The target was a bacterial DUF1232 domain-containing protein.

Target sequence, possibly a single domain of the protein: MFMIFGFKRRKHPLPKFPPAIAPMFRQLCEALPEENIDEYKKEVEAALAAVREEAANNDRINLPLAEKLAERCMHLLSIYPELSEDKRALAIGAIRYFVVEEDPMSESKFAAGFDDDVKVMNHVLEELGLEDQYIELY

Starting nanobody (VHH) binder, numbered sequentially along the chain: EVQLVESGGGLVQPGGSLRLSCTASGMSSNYYIMGWYRQAPGNQRELAATITSGGKTNYADSVKGRFTISRDKNTVYLQMNSLKPEDTAVYYCHLMQFYKGGRIRNYWGQGTQVTVSS

Computed backbone of the complex, before any changes:
């Protein structure tokens, strides 16, 4: 279906796809009906709103990075009708990973930051041929 | 706290039908997989059917064409038709929730007995 685990060396090398996330990412990659696009947009907006709320009281939250991720999610949704089934699954995988919540047993929200989200998104963008839209990590 | 409440088990004759339901409460993730596993005496628990929050289904080969899984919000249903004695088992509702960092949490119901017997 798709080649996340079989990623070949790219023209512009990216940081390695996070190995701990790969099994979960495979489960998230599900091509969904395009009539659900508005629902996915609402999920992205809700996830970003949660980050904004936490960032108001925690200056360690990288809100600008979360905003870039949300923008990329919205872009993927905007082109979703044009994607093949396997590319749709990858797009949904990246979006779902962005919107998936912290473990409620975790000691703090957003403690891991967004570095893994960026790695996941950039690898999906590569698979979709959208290298000009990579998010830079710092 | 996540809780799963199953219902719908019972005794039926071969060829009969049952419908199981499972309602999840306390869910904390917007992506999850729910489903049914079953365990006959002396055997390991095995998958019967799953459905994702997006509606994608998966079935064990032994139940394909006879069982149908469906979902309405946080409740999952298993319609079991053309039941056979080999379907006799305790059926457990299962919830898999996905979290940041690749974390996966599994939750199980208490089980409901299905007995297919003359």

All structures here were predicted, and effects on binding were inferred from the scores of those modelled interfaces rather than measured.

## Mutant 1: T52N

The CDR2 replacement T52N was predicted to be neutral. Threonine had both hydrogen-bonded to and packed against target E30, whereas asparagine kept only the hydrogen bond. Binder F98 also lost its contact with target L28. Either small polar side chain could apparently serve the glutamate, and the starting design remained the reference.

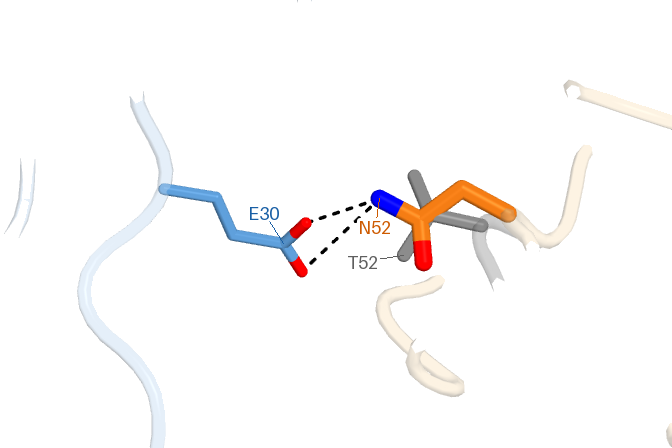
T52N beside target E30, with the old side chain in gray, the new one in orange and the target in blue. Throughout, dashed lines are the polar contacts of just the one model drawn; the text goes by what most predictions agree on, which may be fewer bonds.

## Mutant 2: K100H

With K100H in CDR3, predicted binding was unchanged. Lysine had formed a salt bridge with target D117 and hydrogen bonds to the backbone of target Y97 and F98. Histidine gave these up but hydrogen-bonded to target E102 and D117 and packed against F114. Both residues lay against target V100 and E102 and made a backbone-to-backbone hydrogen bond with E101. The new contacts may have offset the lost ones, and the reference kept its lysine.

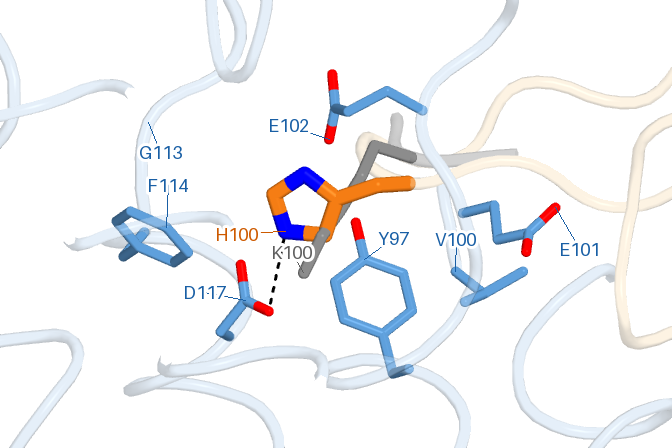
K100H among target Y97, V100, E101, E102, F114 and D117.

## Mutant 3: Y99Q/G102F

The CDR3 double mutant Y99Q/G102F scored below the reference. Tyrosine had rested on target loop residues E102, D103 and P104, but glutamine found no stable partner. Binder G102 had only grazed target A20, I21, M24 and Y97. The phenylalanine lay on another surface, including target L32, Y40, I92 and R96, because the nanobody had docked differently. Its many contacts therefore came with the loss of the original arrangement, and neither replacement could be blamed alone.

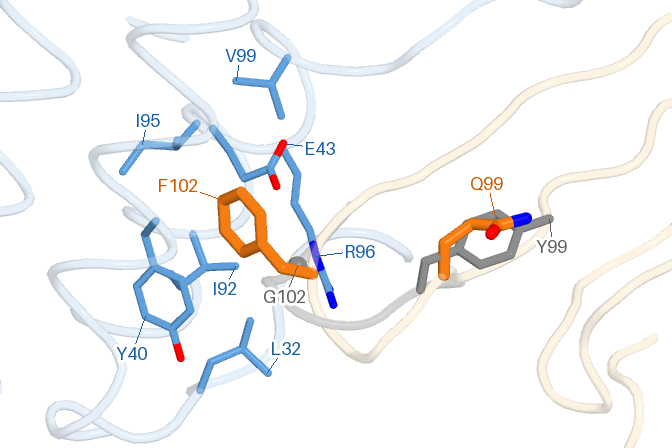
Y99Q/G102F near target L32, Y40, I92 and R96, with the old binder superimposed on the new pose.

## Mutant 4: Y99K

Y99K, in CDR3, was expected to reduce affinity sharply. The complex could not be modelled reliably, so no contacts could be assigned to lysine. A positive charge might seem suited to the acidic target loop around E102 and D103, but a flexible lysine probably could not replace the broad packing surface of the tyrosine ring.

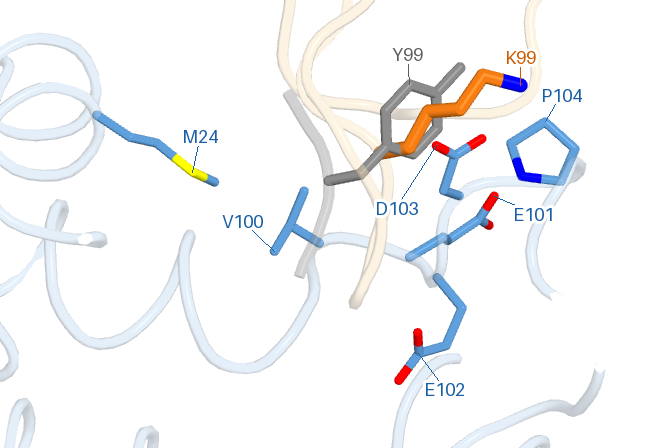
Y99K overlaid on the earlier pose, near target E101, E102, D103 and P104.

## Mutant 5: G54N/Y99R

Combining G54N in CDR2 with Y99R in CDR3 was predicted to be strongly deleterious. Binder G54 had sat at the edge of contact with target E30, L32 and R96, while Y99 had packed on the acidic loop. With no dependable docking to inspect, the loss could not be traced to either position. The starting design stayed the reference.

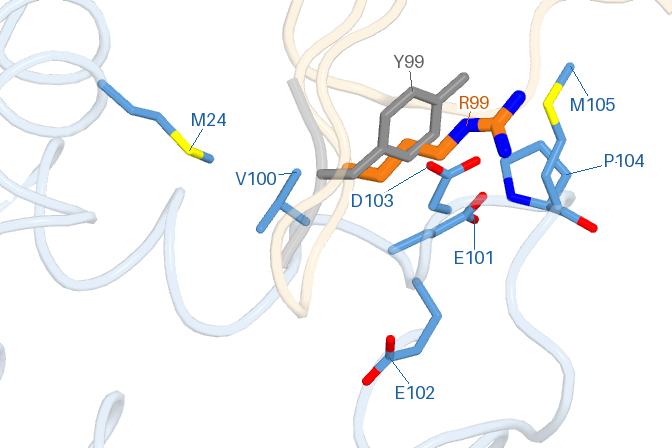
Y99R of the double mutant overlaid on the earlier pose, near target E101, E102, D103 and P104.

## Mutant 6: F98I

The CDR3 mutant F98I was far inferior by the score. Binder F98 had covered M24, Q27 and L28 on a target helix, and with isoleucine the placement of the nanobody became uncertain. Isoleucine is also hydrophobic, but it is shorter and branches near the backbone. This patch seemed to need the reach and flat face of the ring.

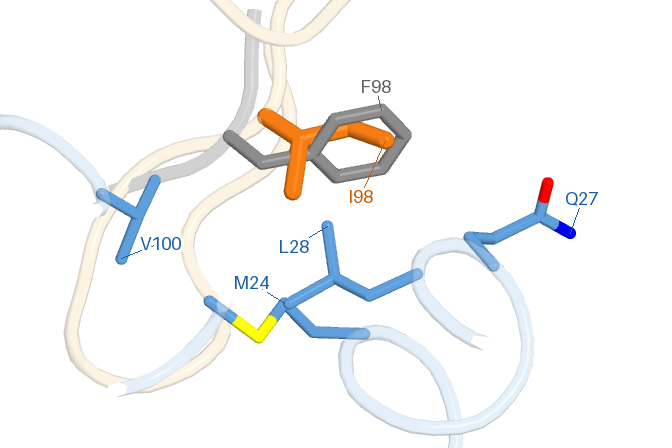
F98I with target M24, Q27, L28 and V100.

## Mutant 7: I33H

I33H, in CDR1, was expected to enhance affinity. Isoleucine had hardly reached target Q27, whereas histidine hydrogen-bonded to its backbone. Further hydrogen bonds appeared from binder N30 to target E43, from binder S53 to target R96, and from the backbone of binder G54 to target E30, although binder K56 stopped packing on E30. A polar ring in place of a largely idle hydrophobic side chain may have helped seat both CDR1 and CDR2. This mutant became the reference.

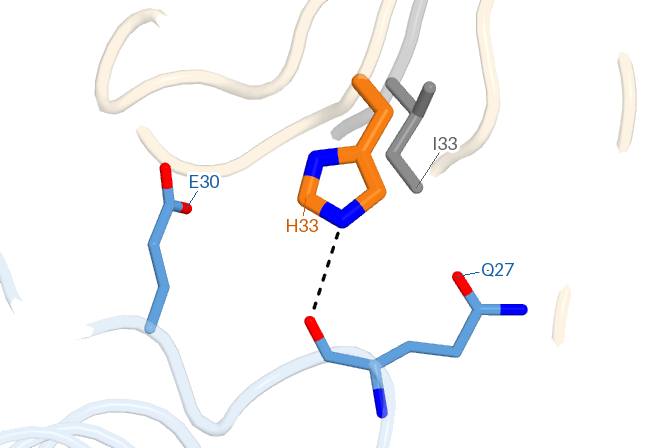
I33H with target Q27 and E30.

## Mutant 8: Y31W/G101N

Predicted binding was reduced by Y31W/G101N, which altered CDR1 and CDR3. Tyrosine had packed on target R96, and the larger tryptophan extended to target L32, Y40, E43 and V99 as well. Asparagine preserved the backbone hydrogen bond from binder position 101 to target Y97. The contacts did not explain the decline, though excess bulk or the loss of glycine's flexibility could have contributed. Neither replacement was kept.

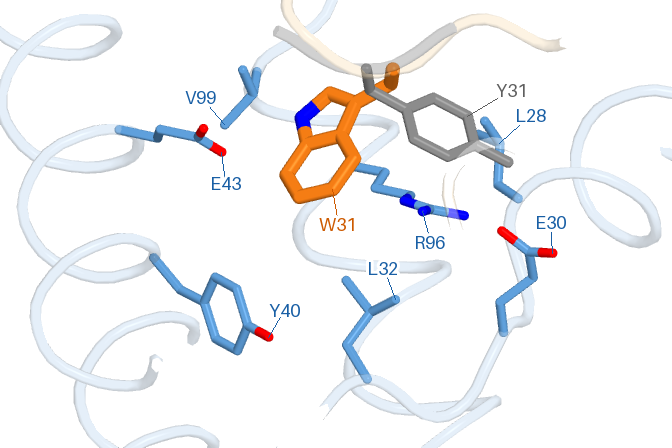
Y31W of the double mutant among target L32, Y40, E43, R96 and V99.

## Mutant 9: Y99R

On its own, the CDR3 replacement Y99R scored below the I33H reference. Like tyrosine, arginine packed on target D103 and P104. It traded packing on target E102 for a hydrogen bond to that residue's backbone, and it added a salt bridge with E101. Binder N30 also gained a hydrogen bond to target E39. These contacts looked favorable and offered no clear reason for the result, so a new salt bridge did not guarantee a better design.

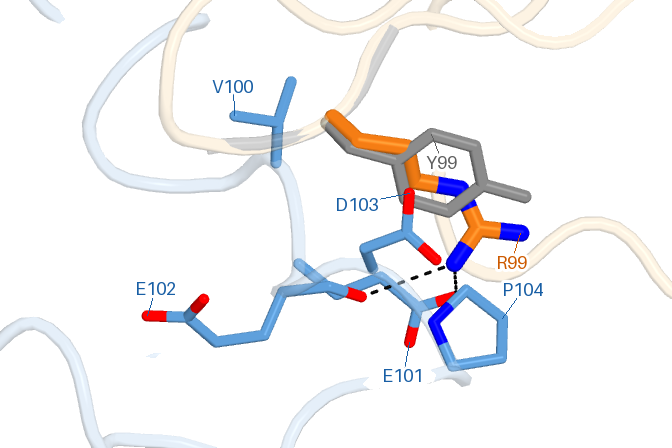
Y99R against target E101, E102, D103 and P104.

## Mutant 10: G101I/R105H

G101I/R105H, both in CDR3, left predicted binding greatly reduced. In the reference, the backbone of binder G101 had hydrogen-bonded to target Y97, and binder R105 had paired with target D103. The mutant yielded no trustworthy arrangement. A branched side chain may have crowded the target or distorted the loop where glycine had fitted, but that effect could not be separated from the removal of the arginine.

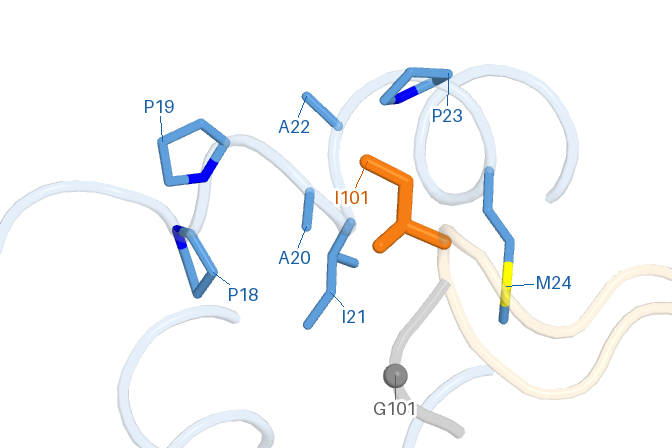
G101I of the double mutant overlaid on the earlier pose, near target P18 through M24.

## Mutant 11: Y31L

The CDR1 mutant Y31L was superior by the score. Leucine kept the tyrosine's packing on target R96 and added target L28. Binder M96 came to rest against target Q27, while the hydrogen bond from binder N30 to target E43 disappeared. A compact hydrophobic side chain plausibly fitted better between L28 and the aliphatic stem of R96. The reference now carried Y31L/I33H.

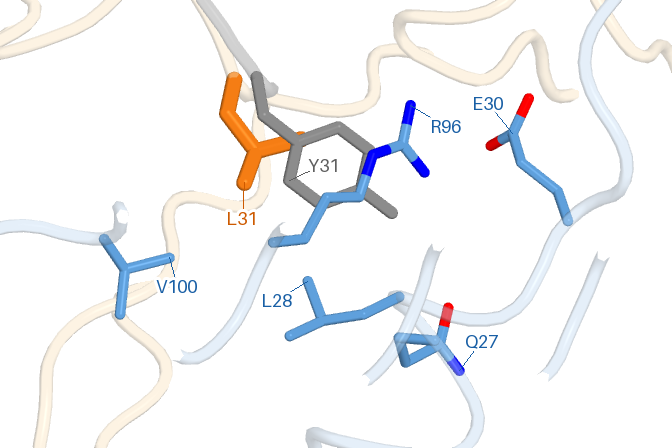
Y31L with target Q27, L28 and R96.

## Mutant 12: G54P/K56N

The CDR2 pair G54P/K56N scored far below the reference. Proline packed on target E30 and L32 but lost glycine's backbone hydrogen bond to E30, as expected of a residue with no amide hydrogen. Asparagine hydrogen-bonded to E30, which lysine had only brushed. Binder L31 gained contact with target V100, but binder H33 and M96 both lost their interactions with target Q27. The pair seemed to disturb the interface well beyond CDR2 and was not kept.

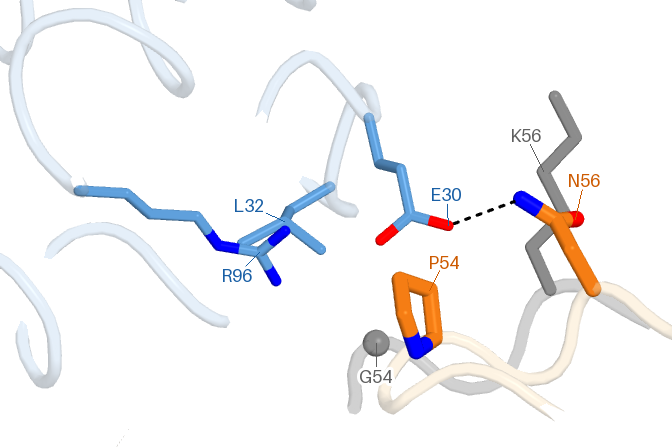
G54P/K56N near target E30, L32 and R96.

## Mutant 13: Y99R/R105L

Y99R/R105L, within CDR3, was predicted to be beneficial. Arginine at binder position 99 packed on target E101, D103 and P104 and formed a salt bridge with E101. Leucine gave up the salt bridge from binder R105 to target D103 and made no persistent contact, while binder S28 gained a hydrogen bond to target E101.

Y99R alone had scored below its reference, so context mattered. Removing a nearby positive charge may have made the new arginine easier to accommodate. However, Y31L had also been added in the meantime, and R105L was never tested alone. Both replacements entered the reference.

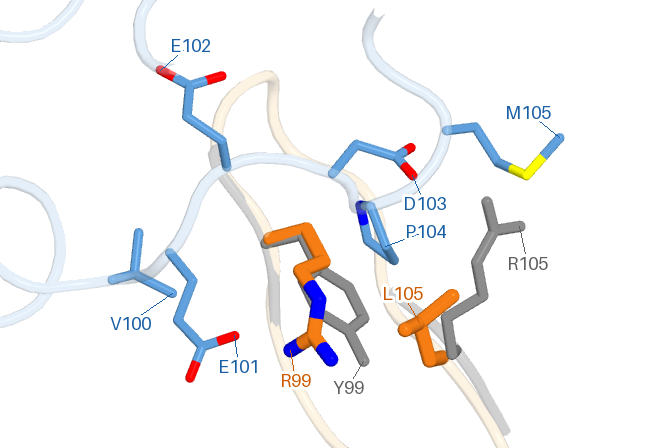
Y99R/R105L beside target E101, E102, D103, P104 and M105.

## Mutant 14: K56R

The CDR2 mutant K56R scored about level with the reference. Lysine had by now formed a salt bridge with target E85, whereas arginine only skimmed target E30 and A31. Losing that ion pair at no evident cost suggested that it contributed little, as is common for exposed salt bridges. Lysine was retained.

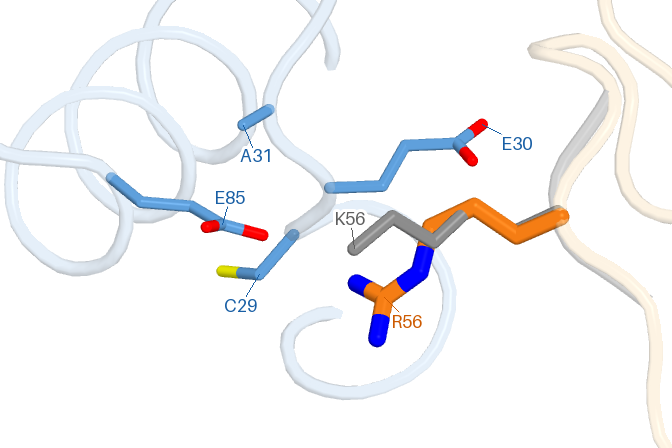
K56R near target E30, A31 and E85.

## Mutant 15: H33Y/G54R

H33Y/G54R, spanning CDR1 and CDR2, was expected to reduce affinity. Tyrosine kept histidine's hydrogen bond to the backbone of target Q27, packed on that residue and hydrogen-bonded to target R96. Arginine packed on target E30 and L32 and paired with E39, but it lost glycine's backbone bond to E30 and brought a positive charge close to target R96. The lost bond and the repulsion may have outweighed the gains, although neither replacement was isolated. The reference was unchanged.

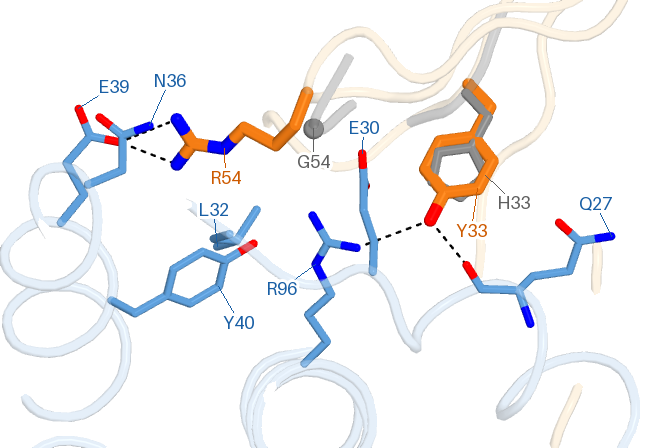
H33Y/G54R among target Q27, E30, L32, E39 and R96.

## Mutant 16: G55T

Predicted binding was unchanged by G55T in CDR2. Glycine and threonine alike made only marginal contact with target E30. This position apparently had room for a small side chain but nothing to gain from it, and the reference kept glycine.

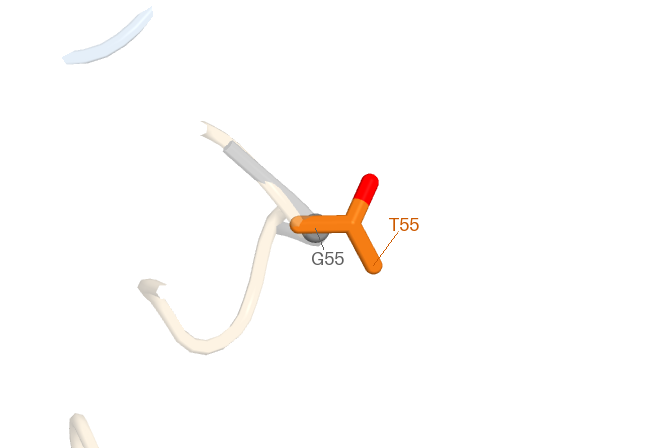
G55T, with no target residue near enough to be drawn.

## Mutant 17: I104M

I104M, in CDR3, was predicted to be neutral. Isoleucine had packed on target M24, and the longer methionine reached P23 as well. Either hydrophobic side chain seemed adequate for this part of the helix, so the added contact brought no advantage and isoleucine stayed.

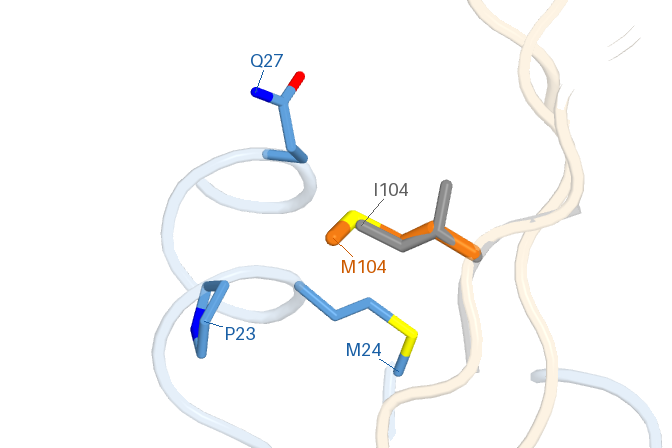
I104M with target P23, M24 and Q27.

## Mutant 18: G102Y

The CDR3 mutant G102Y was inferior by the score. Where glycine had made only glancing contacts, tyrosine packed on target A20, I21 and D116 and hydrogen-bonded to D116. However, the neighboring binder G101 lost its backbone hydrogen bond to target Y97. Making room for the ring probably shifted the tip of the loop, and the replacement was not kept.

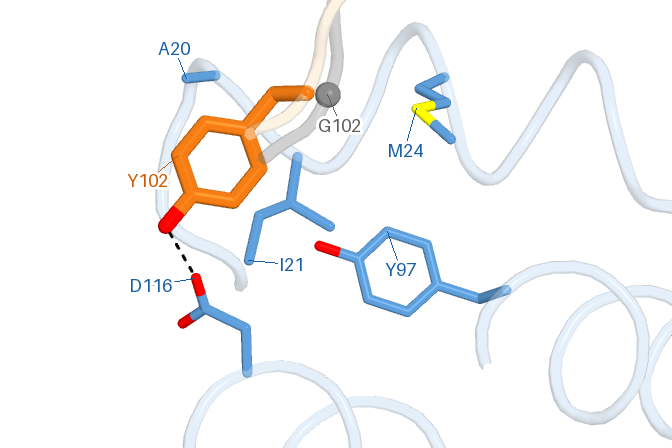
G102Y among target A20, I21, M24, Y97 and D116.

## The overall best design

The best design was mutant 13, carrying Y31L/I33H/Y99R/R105L. It scored far above the starting nanobody, and its interface was predicted with confidence.

Final sequence: EVQLVESGGGLVQPGGSLRLSCTASGMSSNLYHMGWYRQAPGNQRELAATITSGGKTNYADSVKGRFTISRDKNTVYLQMNSLKPEDTAVYYCHLMQFRKGGRILNYWGQGTQVTVSS

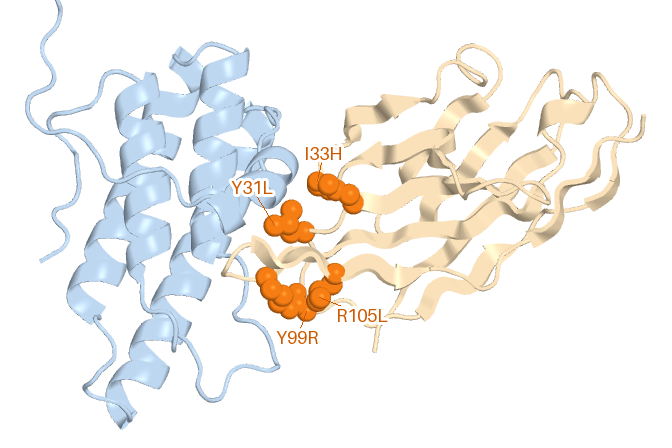
The whole final complex, with the target in pale blue, the binder in pale orange and the side chains that differ from the start as orange spheres.

## What the predictions favored

Along the target helix bearing M24, Q27 and L28, the predictions favored well-fitted nonpolar side chains: phenylalanine at binder position 98, leucine at 31 against target L28 and R96, and isoleucine or methionine at 104. Histidine at binder position 33 supplied a hydrogen bond to the backbone of target Q27. Target E30 was served by threonine or asparagine at binder position 52 and by the glycine backbone at 54, while binder S53 bonded to target R96.

At the target's acidic E101–D103 loop and D117, the predictions favored lysine or histidine at binder position 100, and binder R103 paired with target D103. Binder position 99 appeared to need a broad side chain against target D103 and P104. Tyrosine served, and arginine was favored only in the design that also held L31 and L105.

The changes to avoid were isoleucine at binder position 98, lysine at 99 and an aromatic ring at 102. Every mutant that replaced binder G54, G101 or G102 scored below its reference, although most carried a second replacement. Additional contacts or salt bridges alone were a poor guide, and the predictions generally favored preserving the backbone hydrogen bonds to target Q27, E30 and Y97.